# Recognition of a Saprospiraceae outer membrane β-barrel protein by a helical minibinder

The surface that the binder covered was made mostly of loops, with adjoining stretches of strand and a little helix, and it mixed aromatic, aliphatic and charged side chains. It belonged to an outer membrane β-barrel protein from a Saprospiraceae bacterium.

Target sequence: MKNTFFFICLLGLWCTQNGIGQRFFIGANAALQSTWIFSSTDFDEGGLLNFESTIKSAYGLYTGYQLNAKFGLESGAIYSFQGQRYVTEGNSLANYKTDLEYLKIPLLFNYQTDPSKKFSIISQIGFQFSILLNAESSRSHVFGPYSPKLVDVKDFYNSLPIELVLGLGVQMNFNKYAIRLLIRPDYSLTDIEKTDKKPGLRSPSSNFTFGLPQVGFHFKL

Starting binder: SKLEKKKEEVMKKMEKDYEKVEEALEKLMKKEGPHTAEELYYGFVEPSGAMLKALKEAESEEEAEKILEAFKIFAKGYRKFVLALI

The predicted pose of the binder on its target:
């Protein structure tokens, strides 16, 4: 603890003395996102299940470092709500859904066009670690008014899936801050379900989220 | 109307039995996971919806009562089947 405090103080002094703040940025973002869970096993259900688009939100903080005028590194923490909703073919009131909550830690490589202009094109590529915070399953009731019962299913999901992330959009540049508008898909590279906690014939599952839009605001330090 | 009152009475009785099957499916889901129970859940929901539709379209109290008896047999058997898998 004593060494940690000393290191933090030294880091602060080093940043001040070297002018690193000119290249750092820190901000917040929010997104509306179309969210899906893909599995070939679920697709093979044929007419028993229909997949519906699920619209969810995500909120985060982001920070990064510009290596030069065009290229940068970015990380952060994103609290993401996602999942999938299914309906039966014969009864639209009878449905099944899975709700997932993650804390996502992206590691991104950024490219931006000329930042001296008011508007830049920005793109991102990288990976993110998705820490599972919650997983719930629910079913609607066929008869009358509903109070869907939520069942905790967290133990059946992978606690740390890894995802590929892409981003593309526009950044409005100001002297001390910037505003971003991005399209931001991500896709799971690892199975989101625990292999030993599911039926042996069930294929791997992937989360897909498509942020449209993600809006961000950051200070240039 | 008397028929609509009978239909509403039957629907409440069907709902009660439906909820007992849902409880069994929930136990299965908690033990074996959401994906193991999924097929069995939809196997119950689809016929239940069809019987509810038939109830709404019934033209007599006798017809409504026959639907209730059919549903009781279906739900009771389905519940026992699900519990046997736990």
């Amino acid at each position: 603890m004593k060494n940690t405090f000393f290191f933090i103080c030294l880091l602060g002094l080093w940043c001040t003395q070297n002018g690193i703040g000119q290249r750092f940025f820190i901000g917040a973002n929010a997104a509306l996102q179309s969210t899906w869970i893909f599995s070939s096993t679920d697709f093979d259900e044929g007419g028993l299940l229909n997949f519906e688009s699920t619209i969810k939100s995500a909120y985060g903080l982001y920070t990064g470092y510009q290596l030069n005028a065009k290229f940068g590194l970015e990380s952060g923490a994103i609290y993401s709500f996602q999942g999938q909703r299914y309906v039966t073919e014969g009864n639209s009131l009878a449905n099944y859904k899975t709700d997932l909550e993650y804390l996502k830690i992206p590691l991104l490589f950024n490219y931006q066009t000329d930042p001296s202009k008011k508007f830049s094109i920005i793109s991102q590529i990288g990976f993110q670690f998705s820490i599972l915070l919650n997983a719930e399953s629910s079913r609607s009731h066929v008869f009358g008014p509903y109070s869907p019962k939520l069942v905790d299913v967290k133990d059946f999901y992978n606690s740390l899936p890894i995802e590929l992330v892409l981003g593309l959009g526009v950044q409005m540049n100001f002297n001390k801050y910037a505003i971003r508008l991005l399209i931001r898909p991500d896709y799971s590279l690892t199975d989101i379900e625990k292999t030993d906690k599911k039926p042996g014939l069930r294929s791997p599952s992937s989360n897909f989220t498509f942020g449209l839009p993600q809006v961000g605001f950051h200070f240039k330090l | 109307s008397k028929l609509e009152k009978k239909k509403e009475e039957v629907m409440k009785k069907m709902e009660k039995d439906y909820e007992k099957v849902e409880e069994a499916l929930e136990k299965l889901m908690k033990k074996e996971g959401p994906h193991t129970a999924e097929e069995l859940y939809y196997g119950f929901v689809e016929p239940s919806g069809a019987m509810l539709k038939a109830l709404k379209e019934a033209e007599s109290e006798e017809e409504a009562e026959k639907i209730l008896e059919a549903f009781k047999i279906f739900a009771k058997g389905y519940r026992k089947f699900v519990l046997a898998l736990i």

Nothing was tested at the bench, and every structure and effect on binding described here was predicted by a model. The starting binder, of 86 residues, could not be placed on the target with confidence. Each design added one or more swaps to the best binder so far, the incumbent, and was compared with it.

## M29I/Y42V/F71I

Our calculations indicated that M29I/Y42V/F71I was about neutral toward complex formation. The swaps put a β-branched aliphatic residue into each of the binder's three helices. No dependable binding mode emerged, so there were no contacts to interpret, and the starting binder remained the incumbent.

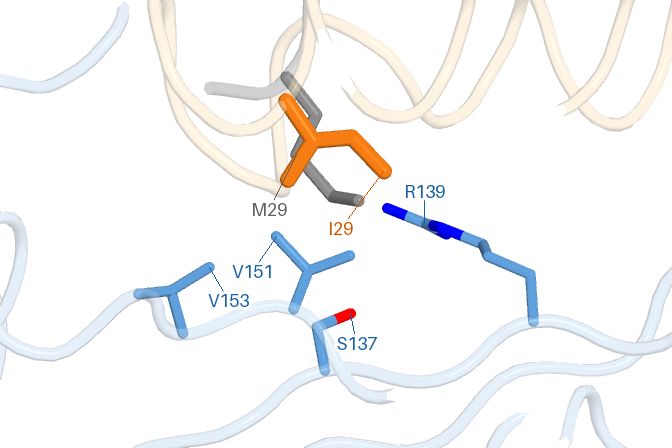
M29I near target Ser137, Arg139, Val151 and Val153, with the old side chain gray, the new one orange and target residues blue. Each close-up shows one of several predicted models, with close polar atoms joined by dashes; the description keeps to bonds found in a majority of the models.

## M29I/H35W

The binder bearing M29I/H35W was predicted to engage the target more tightly than the incumbent, and both swaps were kept. A defined complex appeared. Trp35, in helix 2, lay against target Phe156, Tyr157, Glu193, Lys198, Pro199 and Arg202, while Ile29, in helix 1, met target Val151. An indole suits a site lined with rings and long charged side chains, so it plausibly served as an anchor, although neither swap was tried alone.

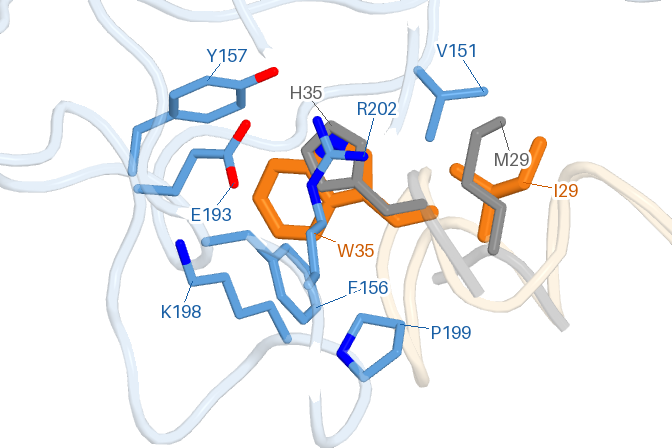
H35W and M29I with target Val151, Phe156, Tyr157, Glu193, Pro199 and Arg202.

## W35L/V45S

The W35L/V45S variant, set against the incumbent, was a weaker predicted binder and was dropped. It no longer settled into a clear position. Binder Val45 had only grazed target Val142, whereas Trp35 had been extensively engaged, making loss of the indole the likelier cause.

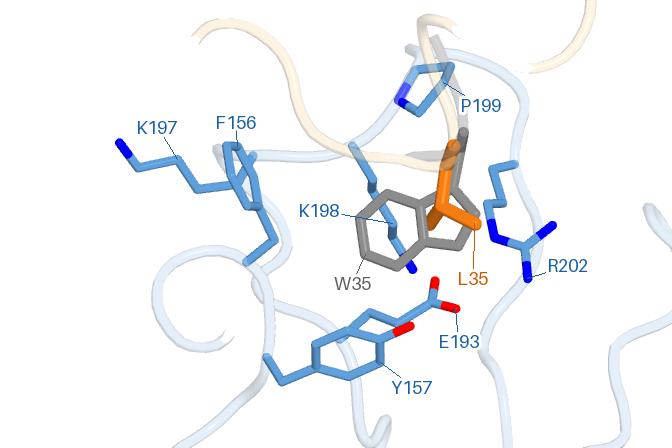
W35L with target Phe156, Tyr157, Glu193, Pro199 and Arg202.

## P34F/E46N

The computed outcome of P34F/E46N was a less stable complex, and the incumbent stood. In helix 2, Pro34 had rested on target Val153 and Phe156, and Glu46 had brushed target Thr88 and Glu89. With both replaced, the binder's placement became uncertain. Phenylalanine may have been too bulky, or the start of the helix may have needed proline's constraint.

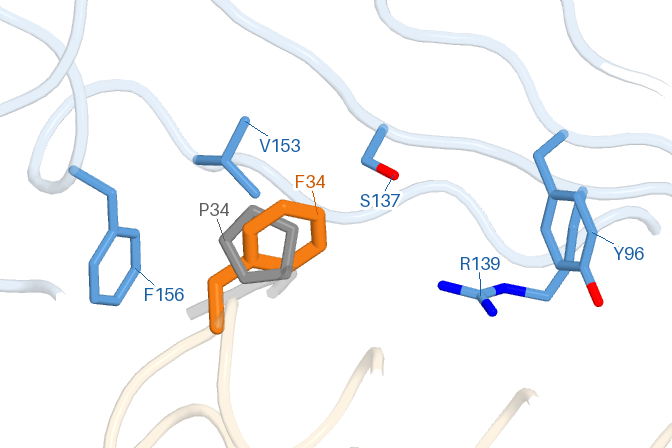
P34F near target Tyr96, Arg139, Val153 and Phe156.

## E22D

When E22D was modeled, the complex was greatly stabilized, and this design became the incumbent. Binder Glu22, in helix 1, had only skimmed target Arg139, Ser140 and His141. Asp22 formed salt bridges with target Arg139 and Lys149, and its backbone hydrogen-bonded to Arg139. Since the charge was unchanged, the gain probably came from geometry, with the shorter side chain presenting its carboxylate at a better distance.

Helix 2 adjusted too. Binder Pro34 left target Phe156 and gained a backbone hydrogen bond to target Tyr96, binder Glu38 reached target Tyr86, and binder Tyr41 bonded to the backbone of target Asn95.

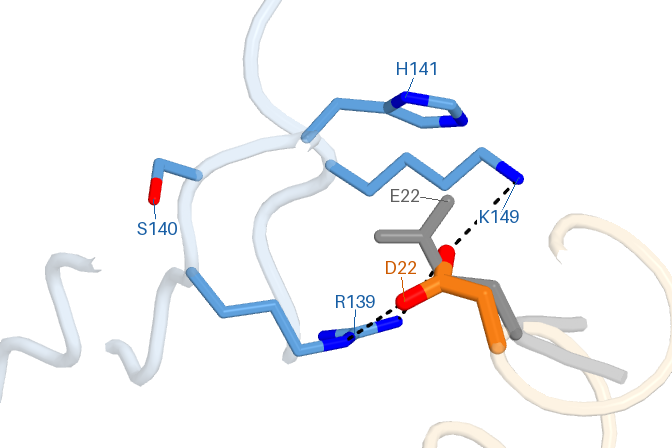
E22D with target Arg139, Ser140, His141 and Lys149.

## E39A/Y41D/F71Y

Our calculations indicated that E39A/Y41D/F71Y disfavored complex formation, so it was set aside. Binder Tyr41 had lain against target Asn95, Tyr96 and Arg139 and hydrogen-bonded to Asn95 and Ser140. Asp41 traded those bonds for one to Tyr96 and a salt bridge with Arg139, apparently a poor exchange. In helix 3, Tyr71 kept little of Phe71's contact with target Phe143. Ala39 removed a binder charge from near target Glu45, but any relief was insufficient.

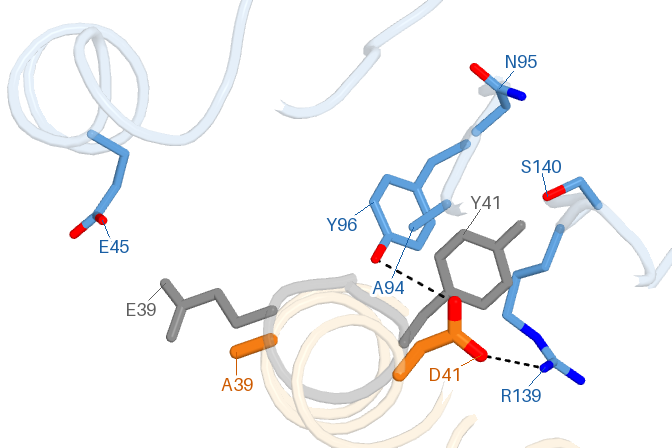
Y41D and E39A with target Glu45, Asn95, Tyr96, Arg139 and Ser140.

## M11K/E38Q

The binder bearing M11K/E38Q was expected to engage the target more tightly than the incumbent, and replaced it. Gln38 preserved Glu38's packing against target Tyr86 and Tyr96 without holding a negative charge near target Asp42, a plausible source of the gain. In helix 1, Lys11 lay on target Phe143 as methionine had. Binder Tyr18 also gained a hydrogen bond to the backbone of target Val142, though binder Tyr41 and Tyr42 lost some packing.

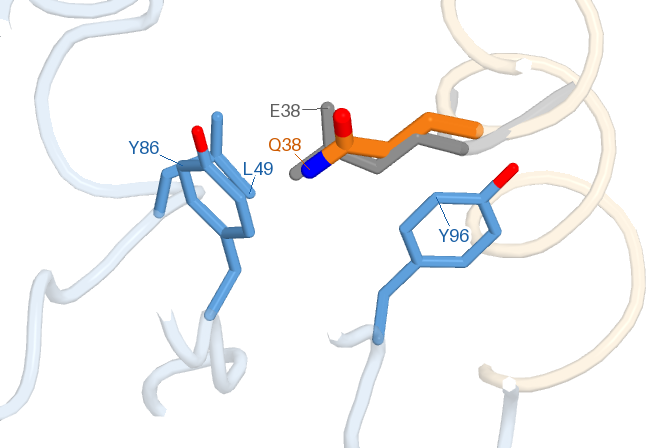
E38Q with target Leu49, Tyr86 and Tyr96.

## K11E/V45A

The K11E/V45A variant was computed to be roughly equivalent to the incumbent and was not retained. Binder Glu11 still lay on target Phe143, suggesting that this contact depended on aliphatic length more than charge. Binder Ala45 gave up valine's packing against target Ala94 and Val142, while binder Tyr41 regained contact with target Asn95. Opposing effects could have canceled.

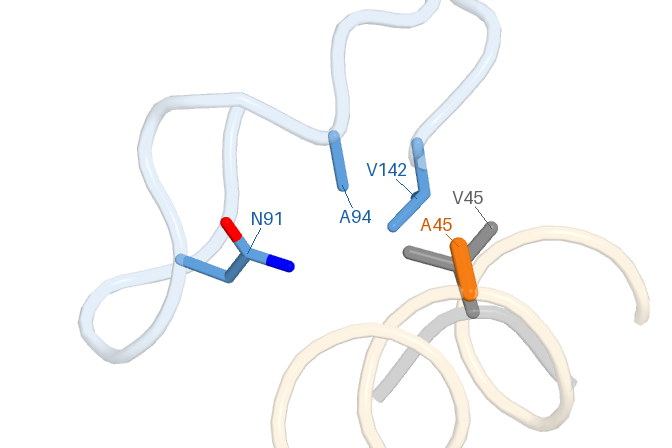
V45A with target Asn91, Ala94 and Val142.

## E19N/T36V/V45A

The predicted outcome of E19N/T36V/V45A was a more stable complex, and all three swaps were carried forward. Binder Asn19 kept a hydrogen bond to target His141 but lost glutamate's salt bridge with target Lys149. Binder Val36, like threonine, only grazed target Pro199, and Ala45 again made slight contact. The contacts of the swapped residues did not explain the gain. Neighbors may have seated better, since binder Pro34 returned to target Phe156 and Tyr41 to target Asn95.

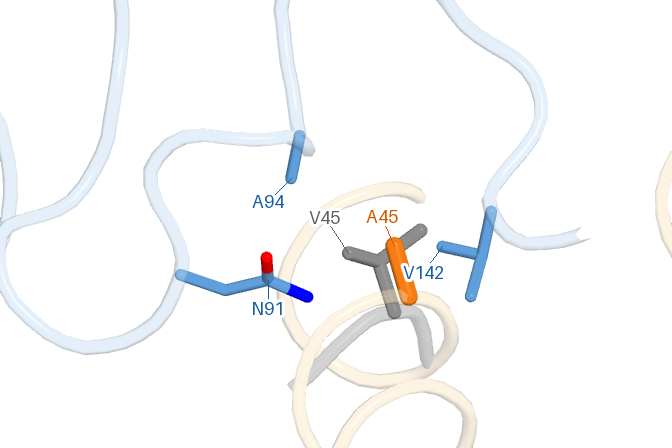
V45A beside target Asn91, Ala94 and Val142.

## Y41F/S48L

When Y41F/S48L was modeled, the complex was destabilized, and the incumbent was kept. Binder Phe41 still packed against target Ala94, Tyr96 and Arg139 but, lacking a hydroxyl, lost the hydrogen bonds to target Asn95 and Ser140. Leu48, in helix 2, reached target Val142 and Phe143 more fully than serine had, yet binder Lys11 and Phe71 lost contact with Phe143. Either the missing hydroxyl or crowding by leucine could have been responsible.

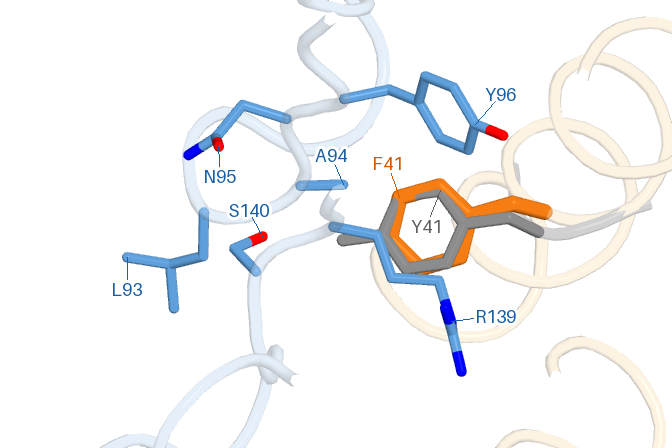
Y41F with target Ala94, Asn95, Tyr96, Arg139 and Ser140.

## K31N/A45V

Our calculations indicated that K31N/A45V disfavored complex formation, and it was discarded. Binder residue 31, in helix 1, only brushed target Phe156 in either form. Val45 restored packing against target Ala94 and Val142, but binder Tyr41 slipped off target Asn95, and binder Phe71 off target Phe143. This fitted the idea that a small residue 45 lets Tyr41 seat fully, though K31N may also have contributed.

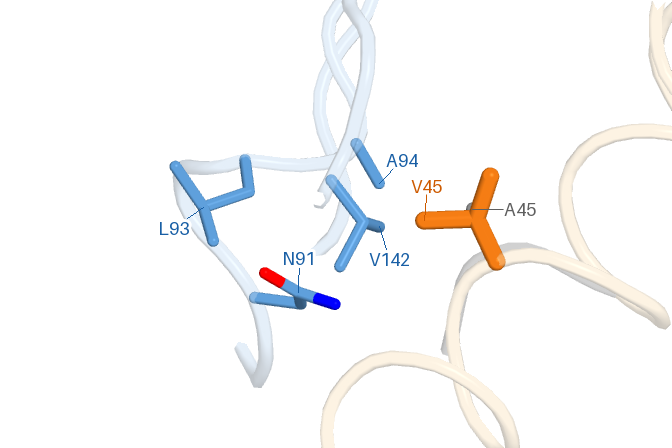
A45V with target Asn91, Leu93, Ala94 and Val142.

## W35L/Q38E/A45S

The binder bearing W35L/Q38E/A45S was predicted to engage the target far less tightly than the incumbent and was rejected. Of tryptophan's target partners, Leu35 retained only Pro199 and Arg202, and the hydrogen bond to Glu193 vanished. Binder Glu38 added contact with target Leu49 but reinstated a negative charge, and Ser45 made little contact. The underfilled tryptophan site was probably the main cost.

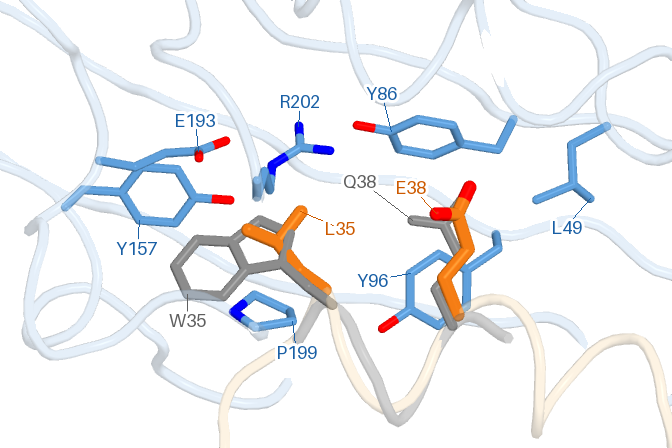
W35L and Q38E with target Leu49, Tyr86, Tyr96, Glu193, Pro199 and Arg202.

## Y18M/W35Y/A45W

The Y18M/W35Y/A45W variant was a much weaker predicted binder than the incumbent, which stood. No reliable complex was obtained. Binder Tyr18 had covered target His141, Val142 and Phe143, and Trp35 had occupied its broad site. Replacing both while putting a large ring at position 45 disturbed three regions at once, so the loss could not be apportioned.

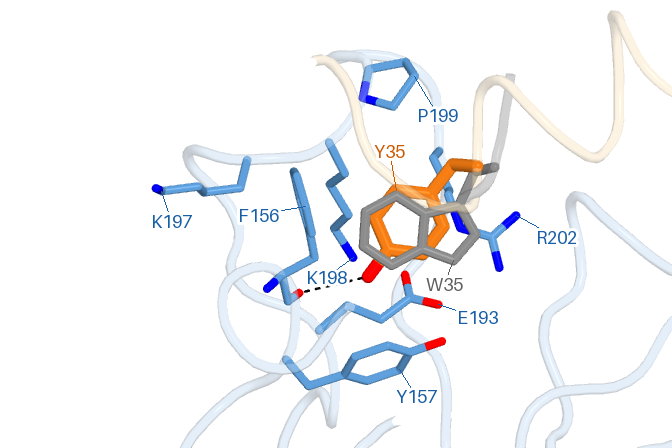
W35Y with target Phe156, Tyr157, Glu193, Pro199 and Arg202.

## L25W/I29H/K30L

The computed outcome of L25W/I29H/K30L was a far less stable complex, and none of these helix 1 swaps was kept. Binder Trp25 pressed against target Tyr96 and Arg139, where leucine had only grazed the arginine. His29 added a hydrogen bond to Tyr96, and both it and Leu30 stayed on target Val151. However, binder Asp22 and Tyr42 lost backbone-mediated hydrogen bonds with target Arg139 and Tyr86, respectively. The new contacts seemed to displace better ones.

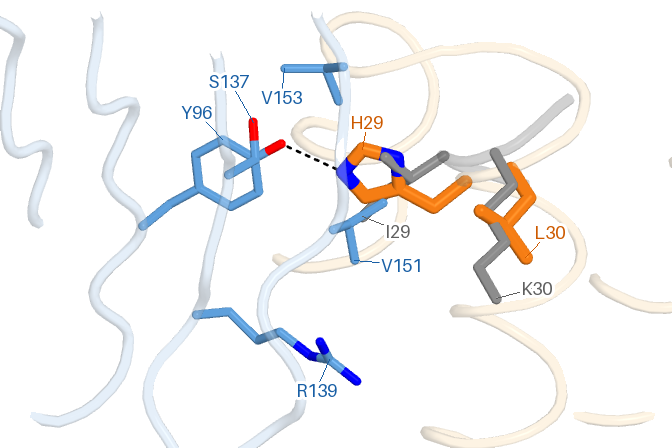
I29H and K30L with target Tyr96, Arg139, Val151 and Val153.

## Y18L/E26D/I29F

When Y18L/E26D/I29F was modeled, the complex was strongly destabilized, leaving the incumbent in place. Binder Leu18 kept tyrosine's packing partners but could not hydrogen-bond to the backbone of target Val142. Asp26 left target Val151 for a salt bridge with target Arg139, and Phe29 extended to target Tyr96. Binder Pro34 and Trp35 lost their hydrogen bonds to target Tyr96 and Glu193, suggesting that the disturbance spread to helix 2.

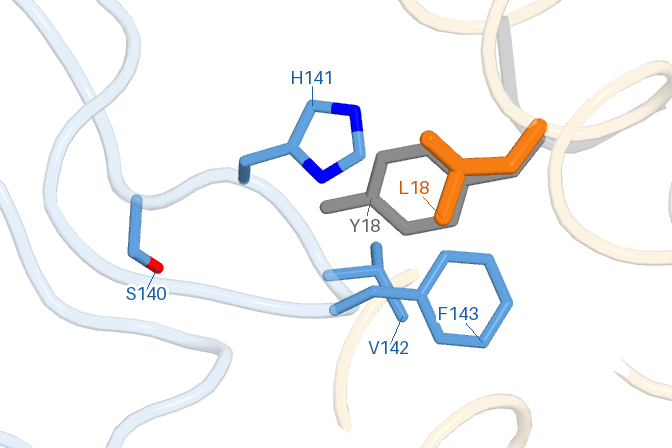
Y18L with target Ser140, His141, Val142 and Phe143.

## M14Y/E26D

Our calculations indicated that M14Y/E26D strongly disfavored complex formation, and it was dropped. Binder Asp26 formed salt bridges with target Arg139 and Lys149, but Tyr14 made no lasting contact where methionine had lain on target Phe143. Binder Phe71 also left Phe143, and Tyr18 lost its bond to target Val142. Disruption around Phe143 may have dominated, or Asp26 may have competed with Asp22 for the arginine.

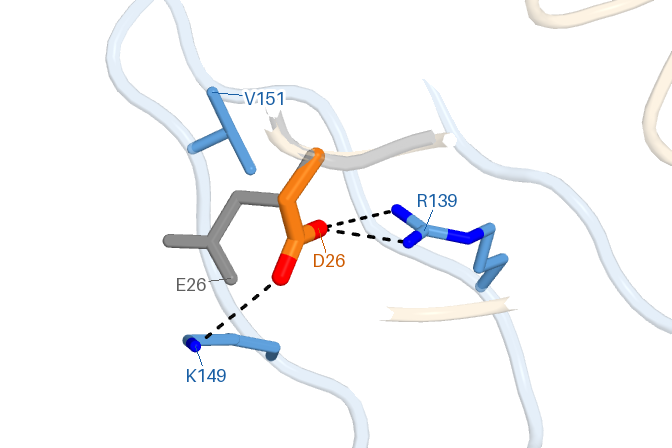
E26D with target Arg139, Lys149 and Val151.

## K30L/E39A

The binder bearing K30L/E39A was predicted to engage the target about as tightly as the incumbent, which was retained. Leu30 met target Val151 as lysine had, Ala39 removed the like-charge pairing with target Glu45, and binder Glu15 gained contact with target Tyr146. Unless their effects canceled, these two swaps probably contributed little to the earlier losses that included them.

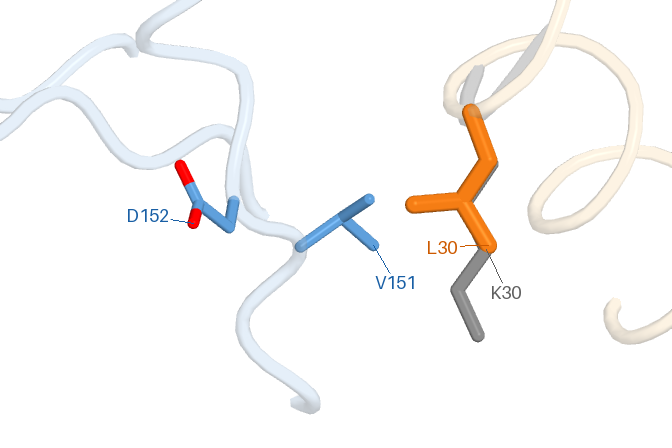
K30L with target Val151 and Asp152.

## The final complex

The best design overall was the one produced by E19N/T36V/V45A, carrying M11K/E19N/E22D/M29I/H35W/T36V/E38Q/V45A relative to the start. Its interface was modeled with confidence, and its predicted binding was far better than that of the starting binder.

Final binder: SKLEKKKEEVKKKMEKDYNKVDEALEKLIKKEGPWVAQELYYGFAEPSGAMLKALKEAESEEEAEKILEAFKIFAKGYRKFVLALI

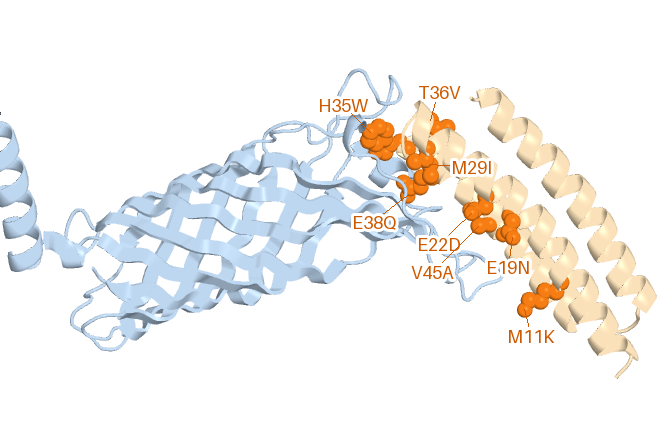
The whole final complex, with the target pale blue, the binder pale orange and side chains that differ from the start as orange spheres.

## What the target wants from a binder

The predictions favored tryptophan at binder position 35, spanning the site from target Phe156 and Tyr157 to Glu193, Pro199 and Arg202, with proline at 34 beside it. They favored aspartate at 22 facing target Arg139, the only preference established by a lone swap. Tyrosines at 18 and 41 appeared to suit the target by combining ring packing with hydrogen bonds to its backbone, at Val142 and at Asn95 and Ser140, respectively.

Supporting positions did best with neutral glutamine at 38, isoleucine at 29 against target Val151, alanine at 45, and Met14 and Phe71 around target Phe143. Binder Tyr42 and Glu46 completed the interface along target Tyr86 to Tyr96, while positions 11, 30 and 39 seemed tolerant.

The predictions argued against shrinking residue 35, removing the hydroxyls at 18 or 41, and placing bulky rings at 14, 25 or 29, though each change was seen only alongside others. Added salt bridges to target Arg139 from positions 26 or 41 were no remedy, since every design that made one was predicted to bind more weakly than its incumbent.